# A nanobody against ferrous iron transport protein A

Our target was ferrous iron transport protein A from Actinomycetota, a small protein involved in bacterial iron uptake. The site combined a helical surface, bearing arginines and hydrophobic side chains, with a neighbouring strand.

Here is the target: MGPRHGQGKHSAGRRNSEVVRLGDLKPGTTGTIQRLSCNRRLRRRLMNMGVVAGTPFEIERVAPLGDPVELKLKDFHLTLRNEEAGDIWVEVDDE

And the starting nanobody: EVQLVESGGGLVQAGGSLRLSCVASGILENGEDWAWYRQPPGNERDWVATIFLSTKMIADSVKGRFTVSRDNAKNTLYLQMNSLEPEDTATYYCWDNDRKIWGQGTLVTVSS

Folding the sequences together gives this model.
């Protein structure tokens, strides 16, 4: 519980923010949606399906050339082209 | 006027496959937000799959068994259904979300 354990490790992790592109992830990776920077129409459509900041996801499949990317969300599965997946930013789980 | 016409339904044994088609007529431009729904006997319509532009969305219940696709040259939406189960028995409907139009439906019956 002391400052040594929580202070150094905790501070370093937070300062290095682990926000990465969805399109760069490997199958089995889990995390949460951070930002949808895709075009406005797609962003709105995804938001209407419940994909917002904080939405948990799991990468299920990435085709051999990285396109398309398939991921599981709470209630459905989403298949994205690489350019769309590259416009979605996520925070990867430590676990 | 725009019409959606589904086809490809029928009677199939469990474990079998069917491919449904939905042809959009009277449209000068390809649809951008198309979906498949199904209505089991005595139940409400349930969402199955959507194609929105190049993005595909598919319900948990059919993931790995059903695949949605489109042919823009034919203005046709497809639903490939594999490993069919009796619980897949339903009338399947095509939905154009931009125009708010339903098709007439095609009946799929899966026998055990």
């Amino acid at each position: 519980m002391g400052p040594r354990h929580g202070q150094g490790k905790h501070s370093a992790g937070r300062r290095n923010s682990e926000v990465v592109r969805l399109g760069d992830l490997k199958p089995g990776t889990t995390g949460t949606i951070q930002r949808l920077s895709c075009n406005r129409r797609l962003r709105r459509r995804l938001m209407n399906m419940g994909v917002v900041a904080g939405t948990p996801f799991e990468i299920e499949r990435v085709a051999p050339l990285g396109d398309p990317v398939e991921l599981k969300l709470k209630d459905f599965h989403l298949t994205l082209r690489n350019e769309e997946a590259g416009d979605i930013w996520v925070e990867v789980d430590d676990e | 006027e725009v019409q959606l016409v589904e086809s490809g339904g029928g009677l199939v044994q469990a474990g079998g496959s069917l491919r449904l088609s939905c042809v959009a007529s009277g449209i000068l431009e390809n649809g951008e937000d198309w979906a498949w729904y199904r209505q089991p006997p005595g139940n409400e319509r349930d969402w199955v799959a959507t194609i929105f532009l190049s993005t595909k969305m598919i319900a948990d219940s059919v993931k790995g068994r059903f695949t949605v696709s489109r042919d823009n040259a034919k203005n046709t939406l497809y639903l490939q259904m594999n490993s069919l189960e009796p619980e897949d028995t339903a009338t399947y409907y095509c939905w154009d979300n931009d125009r708010k139009i339903w098709g007439q439906g095609t009946l799929v019956t899966v026998s055990s």

Numbering runs sequentially along each chain rather than by an antibody scheme. All the structures and outcomes were computed, so take them as plausible predictions that no experiment has checked.

At the start, the binder's Glu32, Asp33 and Asp98 paired with target arginines, while its CDR2 lay against the helix and strand. Each mutant carried changes to the best binder so far, which we'll call the incumbent, and was judged against it.

## K56N

We began with the binder's Lys56, in CDR2, whose backbone hydrogen-bonded to that of target Thr79. With asparagine, the modelled interface improved, and this mutant became the incumbent. The backbone bond remained, so the contacts offered no explanation. Perhaps shedding a positive charge helped near an arginine-rich site.

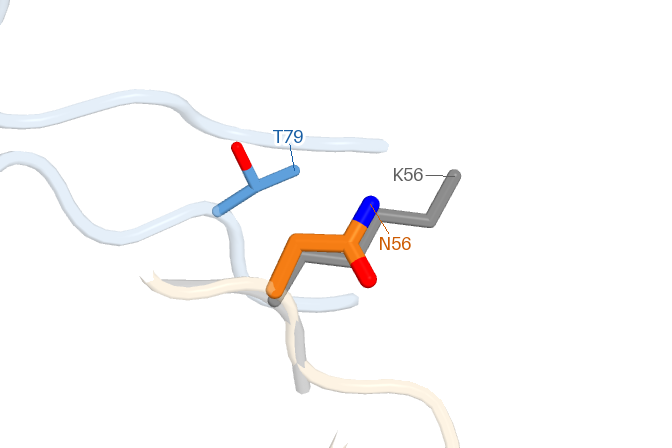
K56N beside target Thr79, with the old side chain in gray, the new one in orange and the target in blue. In every panel, a dashed line is a polar contact in that particular model; the text counts only contacts that most of the models share.

## F52W

Phe52, also in CDR2, rested against Arg41, Leu42 and Arg45 on the target helix. Tryptophan here made the modelled interface deteriorate sharply. The binder could no longer be placed reliably, possibly because the double ring was too large for the space.

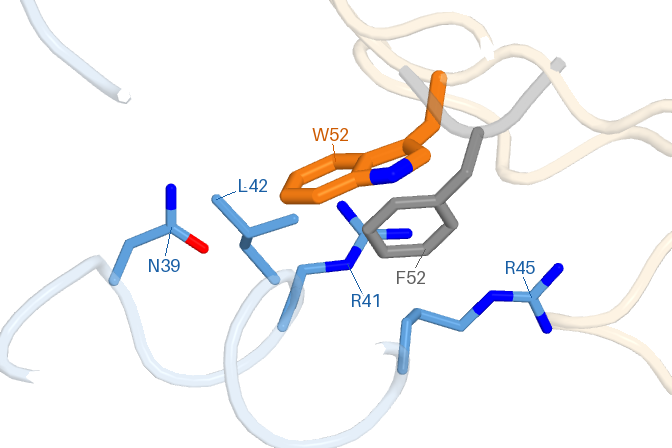
F52W with target Asn39, Arg41, Leu42 and Arg45.

## G31Q and T55A

Gly31 in CDR1 had no lasting contact with the target, and Thr55 in CDR2 leaned on target Leu80. The modelled interface improved, and both changes were carried forward.

Gln31 found no steady partner either, while Ala55 brushed the target's Leu42, Leu78, Thr79, Leu80 and Glu84. A smaller side chain may have settled more easily between helix and strand, though we can't credit either change alone.

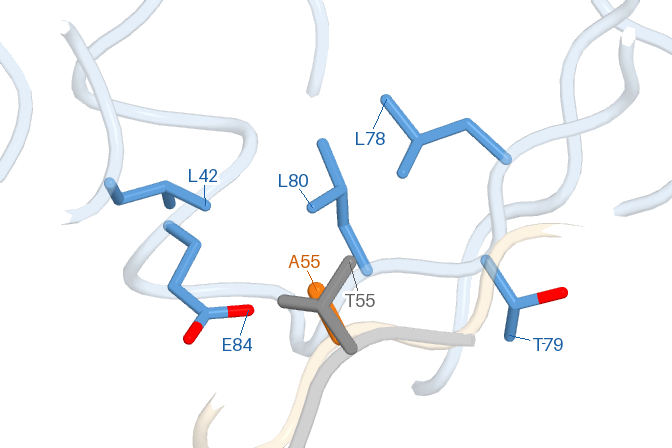
T55A among target Leu42, Leu78, Thr79, Leu80 and Glu84.

## D33Q and A55N

Asp33 in CDR1 lay against target Arg45 and formed a salt bridge with it, while Ala55 made the light contacts we just met. Changing both brought a large deterioration, and the model found no dependable binding position. Lost charge, added bulk or both could have been responsible.

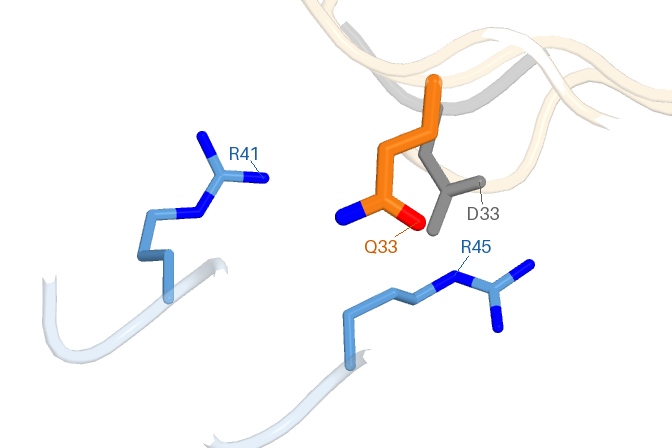
D33Q, overlaid on the earlier design's pose, with target Arg41 and Arg45.

## S54Y and D98N

Ser54 in CDR2 touched target Arg81 and hydrogen-bonded to Glu84. Asp98 in CDR3 formed a salt bridge with target Arg41. In this mutant the modelled interface deteriorated.

Tyr54 kept only the Arg81 contact, and Asn98 had no steady partner. A new salt bridge from binder Lys63 to target Glu60 apparently did not make up for those losses.

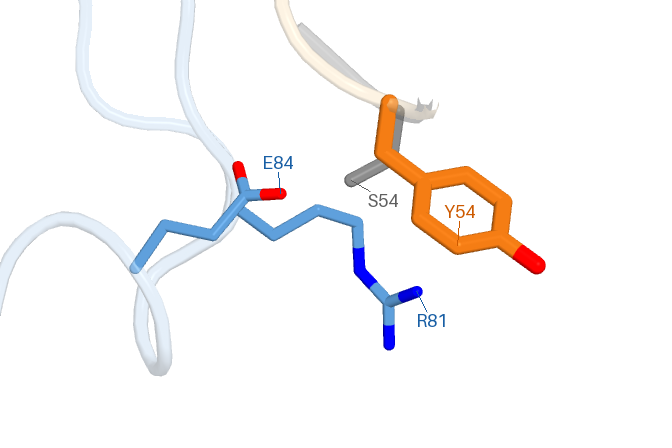
S54Y with target Arg81 and Glu84.

## S54D and N56E

Here two acids entered CDR2, replacing Ser54, next to target Arg81 and Glu84, and Asn56, bonded to target Thr79. The modelled interface deteriorated badly.

Asp54 still touched Arg81 and Glu56 kept the backbone bond, but the hydrogen bond to Glu84 was gone. The target carries Glu83 and Glu84 here, so the added negative charge may have been repelled.

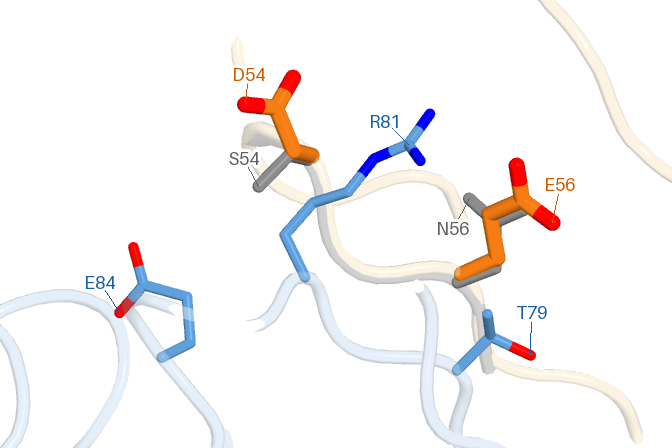
S54D and N56E with target Thr79, Arg81 and Glu84.

## D33Q

This mutant changed only the binder's Asp33, the salt-bridge partner of target Arg45. The deterioration was severe, with no trustworthy placement of the binder. Glutamine was therefore damaging even without A55N, which suggests that negative charge mattered beside the helix's arginines.

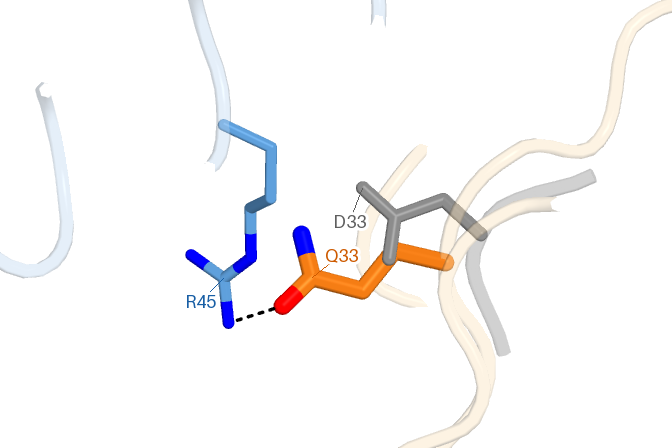
D33Q beside target Arg45.

## I58V and N97Y

Ile58 in CDR2 lay against target His77 and shared a backbone hydrogen bond with it. Asn97 in CDR3 only grazed target Arg45. Together, the changes made the modelled interface deteriorate greatly.

Yet Val58 kept both interactions, and Tyr97 now rested on Arg45. The contacts did not explain this result.

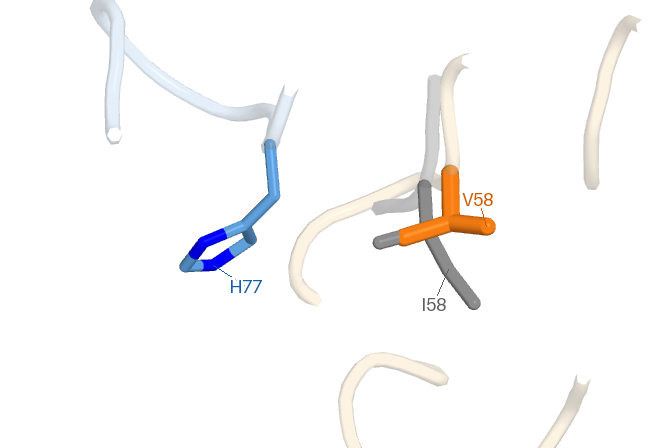
I58V beside target His77.

## F52Y

What would a hydroxyl do on the binder's Phe52, the ring against target Arg41, Leu42 and Arg45? The modelled interface deteriorated steeply.

Tyr52 kept that packing and added hydrogen bonds to Arg41 and to the backbones of Arg41 and Leu42. Elsewhere, binder Thr50 bonded to target Arg45, and binder Asp60 to the backbone of target Phe76. Burying a polar group may have cost more than these bonds returned, a reminder that extra contacts need not make a better design.

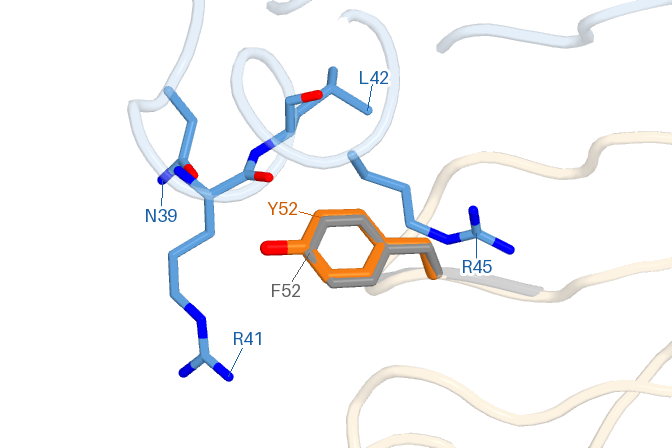
F52Y with target Asn39, Arg41, Leu42 and Arg45.

## D33E

This change kept the charge of binder Asp33, facing target Arg45, and lengthened the side chain by one carbon. A large deterioration of the modelled interface followed.

Glu33 retained the packing and salt bridge, and binder Glu32 gained contact with target Arg41. However, the binder's Asp98 lost its bridge to Arg41, and its Ser54 lost contact with target Arg81. The longer side chain may have nudged the other loops out of place.

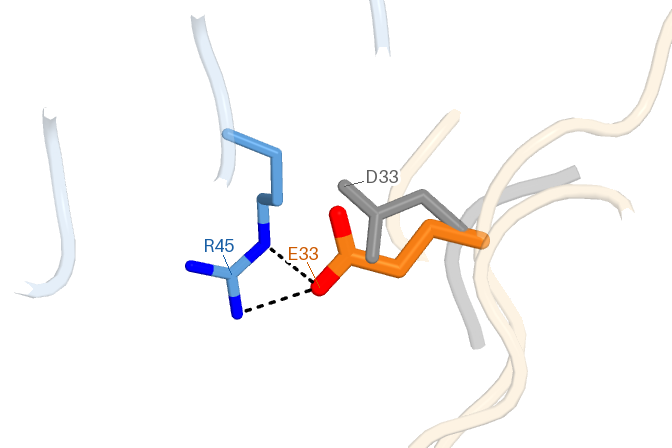
D33E beside target Arg45.

## S54R

The binder's small Ser54, which contacted target Arg81 and Glu84, became a long, positive arginine. The modelled interface held about level, and the incumbent stayed.

Arg54 formed a salt bridge with target Glu83 but also lay against the like-charged Arg81, and the Glu84 bond was lost. The gains and losses plausibly cancelled.

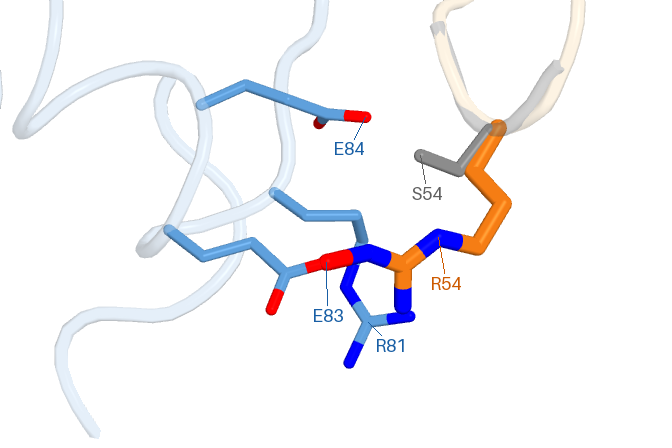
S54R with target Arg81, Glu83 and Glu84.

## N56Q and M57S

In CDR2, Asn56 held the backbone of target Thr79, and Met57 nestled against the target's Met49, Phe76 and Leu78. With both replaced, the modelled interface deteriorated heavily.

Gln56 kept the backbone bond, but Ser57 reached only Phe76, and binder Trp47 lost target Met49. New contacts joined binder Leu53 to target Leu42 and binder Asp60 to the Phe76 backbone. The likeliest problem was that serine left the hydrophobic patch poorly covered, although that change was not tested alone.

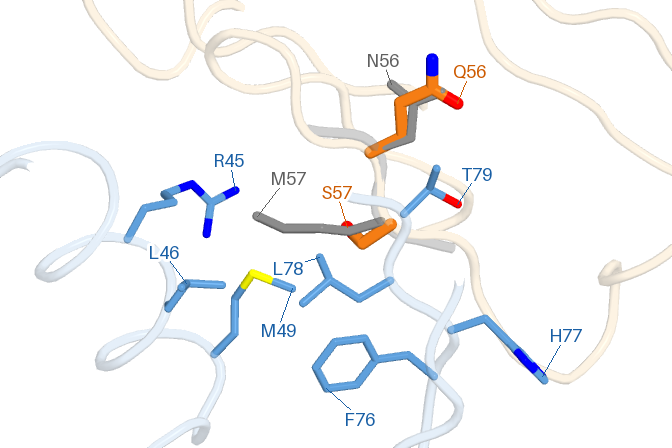
M57S and N56Q with target residues including Met49, Phe76, Leu78 and Thr79.

## D33N and A59P

Binder Asp33 was paired with target Arg45, while Ala59 in CDR2 skimmed target Asp75, Phe76 and His77. The modelled interface deteriorated drastically, leaving the binder's position uncertain.

Asparagine has roughly aspartate's shape without its charge, and proline could have strained the backbone beside the target strand. Either might have been enough.

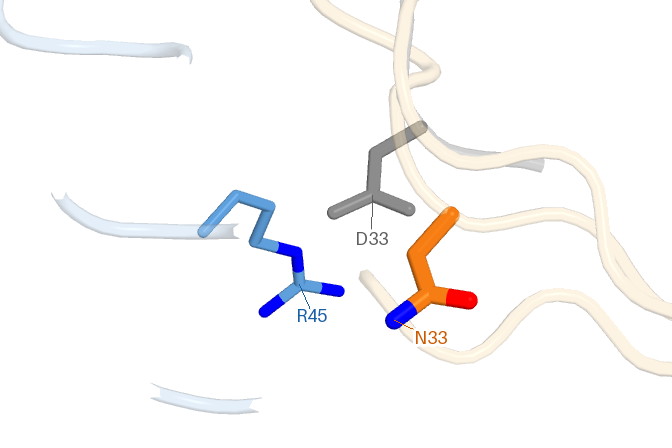
D33N beside target Arg45.

## F52Y and S54H

These changes involved binder Phe52, on the target helix, and binder Ser54, by target Arg81 and Glu84. The result was a far poorer modelled interface.

Tyr52 kept its packing and hydrogen-bonded to target Arg41. His54 touched Arg81 and Glu84, with a backbone hydrogen bond to the latter, and binder Thr50 and Met57 gained contacts with target Arg45. Since F52Y had done poorly alone, the tyrosine was the natural suspect.

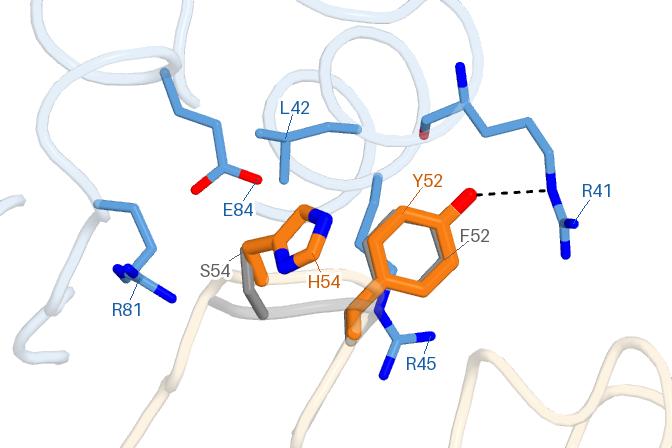
F52Y and S54H with target Arg41, Leu42, Arg45, Arg81 and Glu84.

## F52K and M57V

Binder Phe52 covered target Arg41, Leu42 and Arg45, and binder Met57 covered target Met49, Phe76 and Leu78. Replacing them made the modelled interface deteriorate severely, and no convincing arrangement emerged. Lysine would bring positive charge between two arginines, and valine probably lacked methionine's reach.

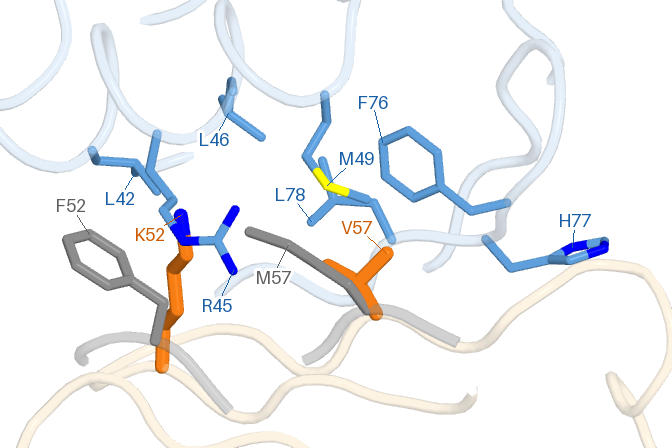
M57V and F52K, overlaid on the earlier design's pose, with target residues including Leu42, Arg45, Met49 and Phe76.

## M57Q and I58M

Binder Met57 sat on that same hydrophobic patch, with its neighbour Ile58 against target His77. The modelled interface deteriorated sharply, and the binder had no reliable position. Glutamine is about as long as methionine but polar, so reach alone may not have sufficed. I58M could also have contributed.

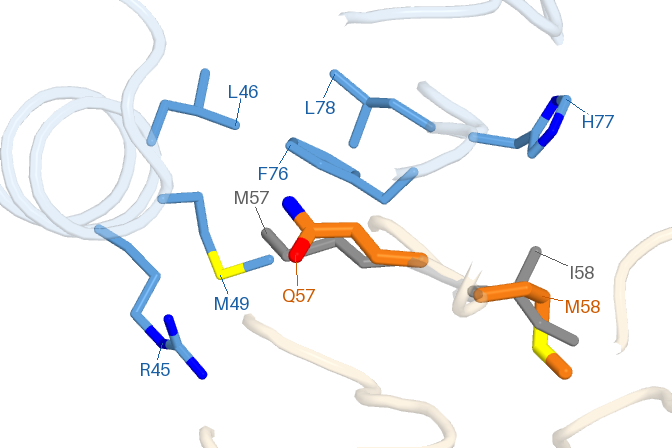
M57Q and I58M, overlaid on the earlier design's pose, with target residues including Met49, Phe76, His77 and Leu78.

## D33S and L53R

Binder Asp33 bridged to target Arg45, and Leu53 in CDR2 lightly touched target Asn39 and Arg41. This pair produced a large deterioration, with no settled placement. Removing an acid while adding an arginine probably made the binder a poor electrostatic match for the positive helix.

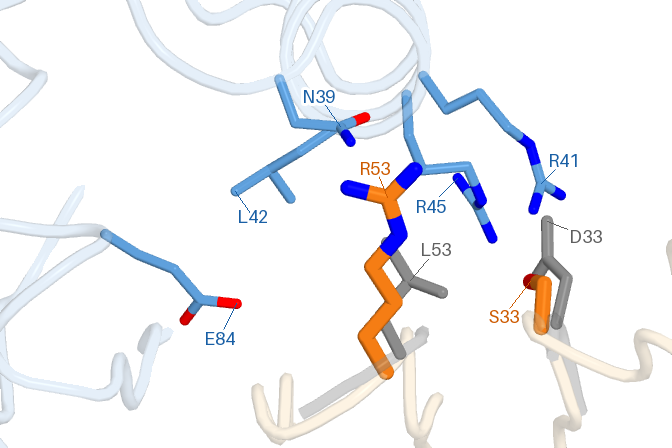
D33S and L53R, overlaid on the earlier design's pose, with target residues including Asn39, Arg41 and Arg45.

## D33E and L53I

At the same binder positions, Asp33, the partner of target Arg45, became glutamate, and Leu53, at the edge of target Asn39 and Arg41, became isoleucine. The modelled interface improved, giving us a new incumbent.

Glu33 only grazed Arg41 and Arg45, without a salt bridge, and Ile53 had no steady contact. Binder Glu32 gained packing against Arg41. Binder Ser54 traded its hydrogen bond from target Glu84 to Glu83 and added a backbone bond with Arg81, while binder Ile58 lost its packing against target His77.

Remember that D33E alone had fared very poorly. Isoleucine may have let the loops accommodate the longer acid, but L53I was never tried by itself.

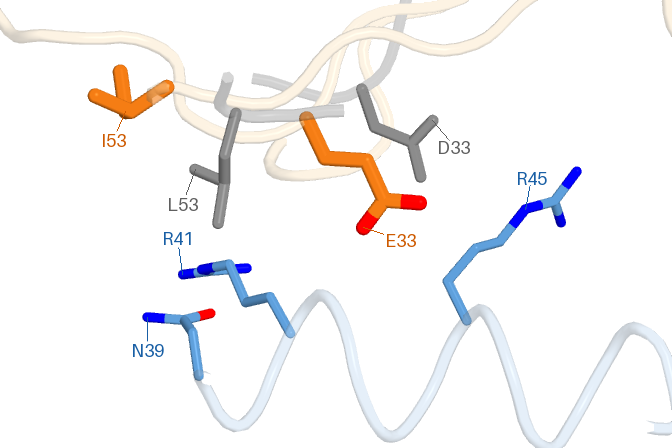
D33E and L53I with target Asn39, Arg41 and Arg45.

## G31Q, D33E, L53I, T55A and K56N together

That mutant was the best overall, with a confidently predicted interface much improved over the start.

Its sequence: EVQLVESGGGLVQAGGSLRLSCVASGILENQEEWAWYRQPPGNERDWVATIFISANMIADSVKGRFTVSRDNAKNTLYLQMNSLEPEDTATYYCWDNDRKIWGQGTLVTVSS

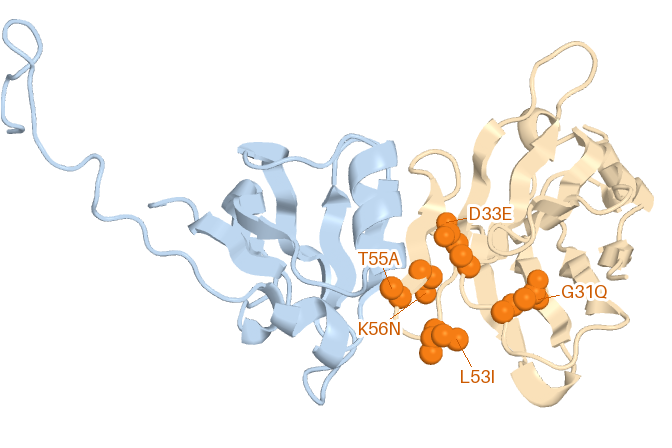
The final complex, with the target in pale blue, the binder in pale orange and the side chains that differ from the start as orange spheres.

So what did this target want? The predictions favored a hydrophobic centre, with binder Phe52 against the helix and binder Met57 and Trp47 over target Met49 and Phe76. Alongside it, binder positions 54, 56, 58 and 60 made backbone hydrogen bonds to target Arg81, Thr79, His77 and Asp75. The favored design had a small alanine at 55 and a neutral asparagine at 56, while serine and arginine fared similarly at 54.

Around that centre, the predictions favored complementary charges: binder Glu32 and Asp98 at target Arg41, and binder Lys63 at target Glu70. They also favored an acid at binder position 33, though it did not have to form a salt bridge, and glutamate paid off only alongside Ile53.

They disfavored a larger or more polar residue at 52 and a neutral one at 33. Mutants with short or polar residues at 57, or acids at both 54 and 56, also fared poorly, although that evidence came from paired changes. And as D33E showed, a change that the model disfavors alone can be worth another look in combination.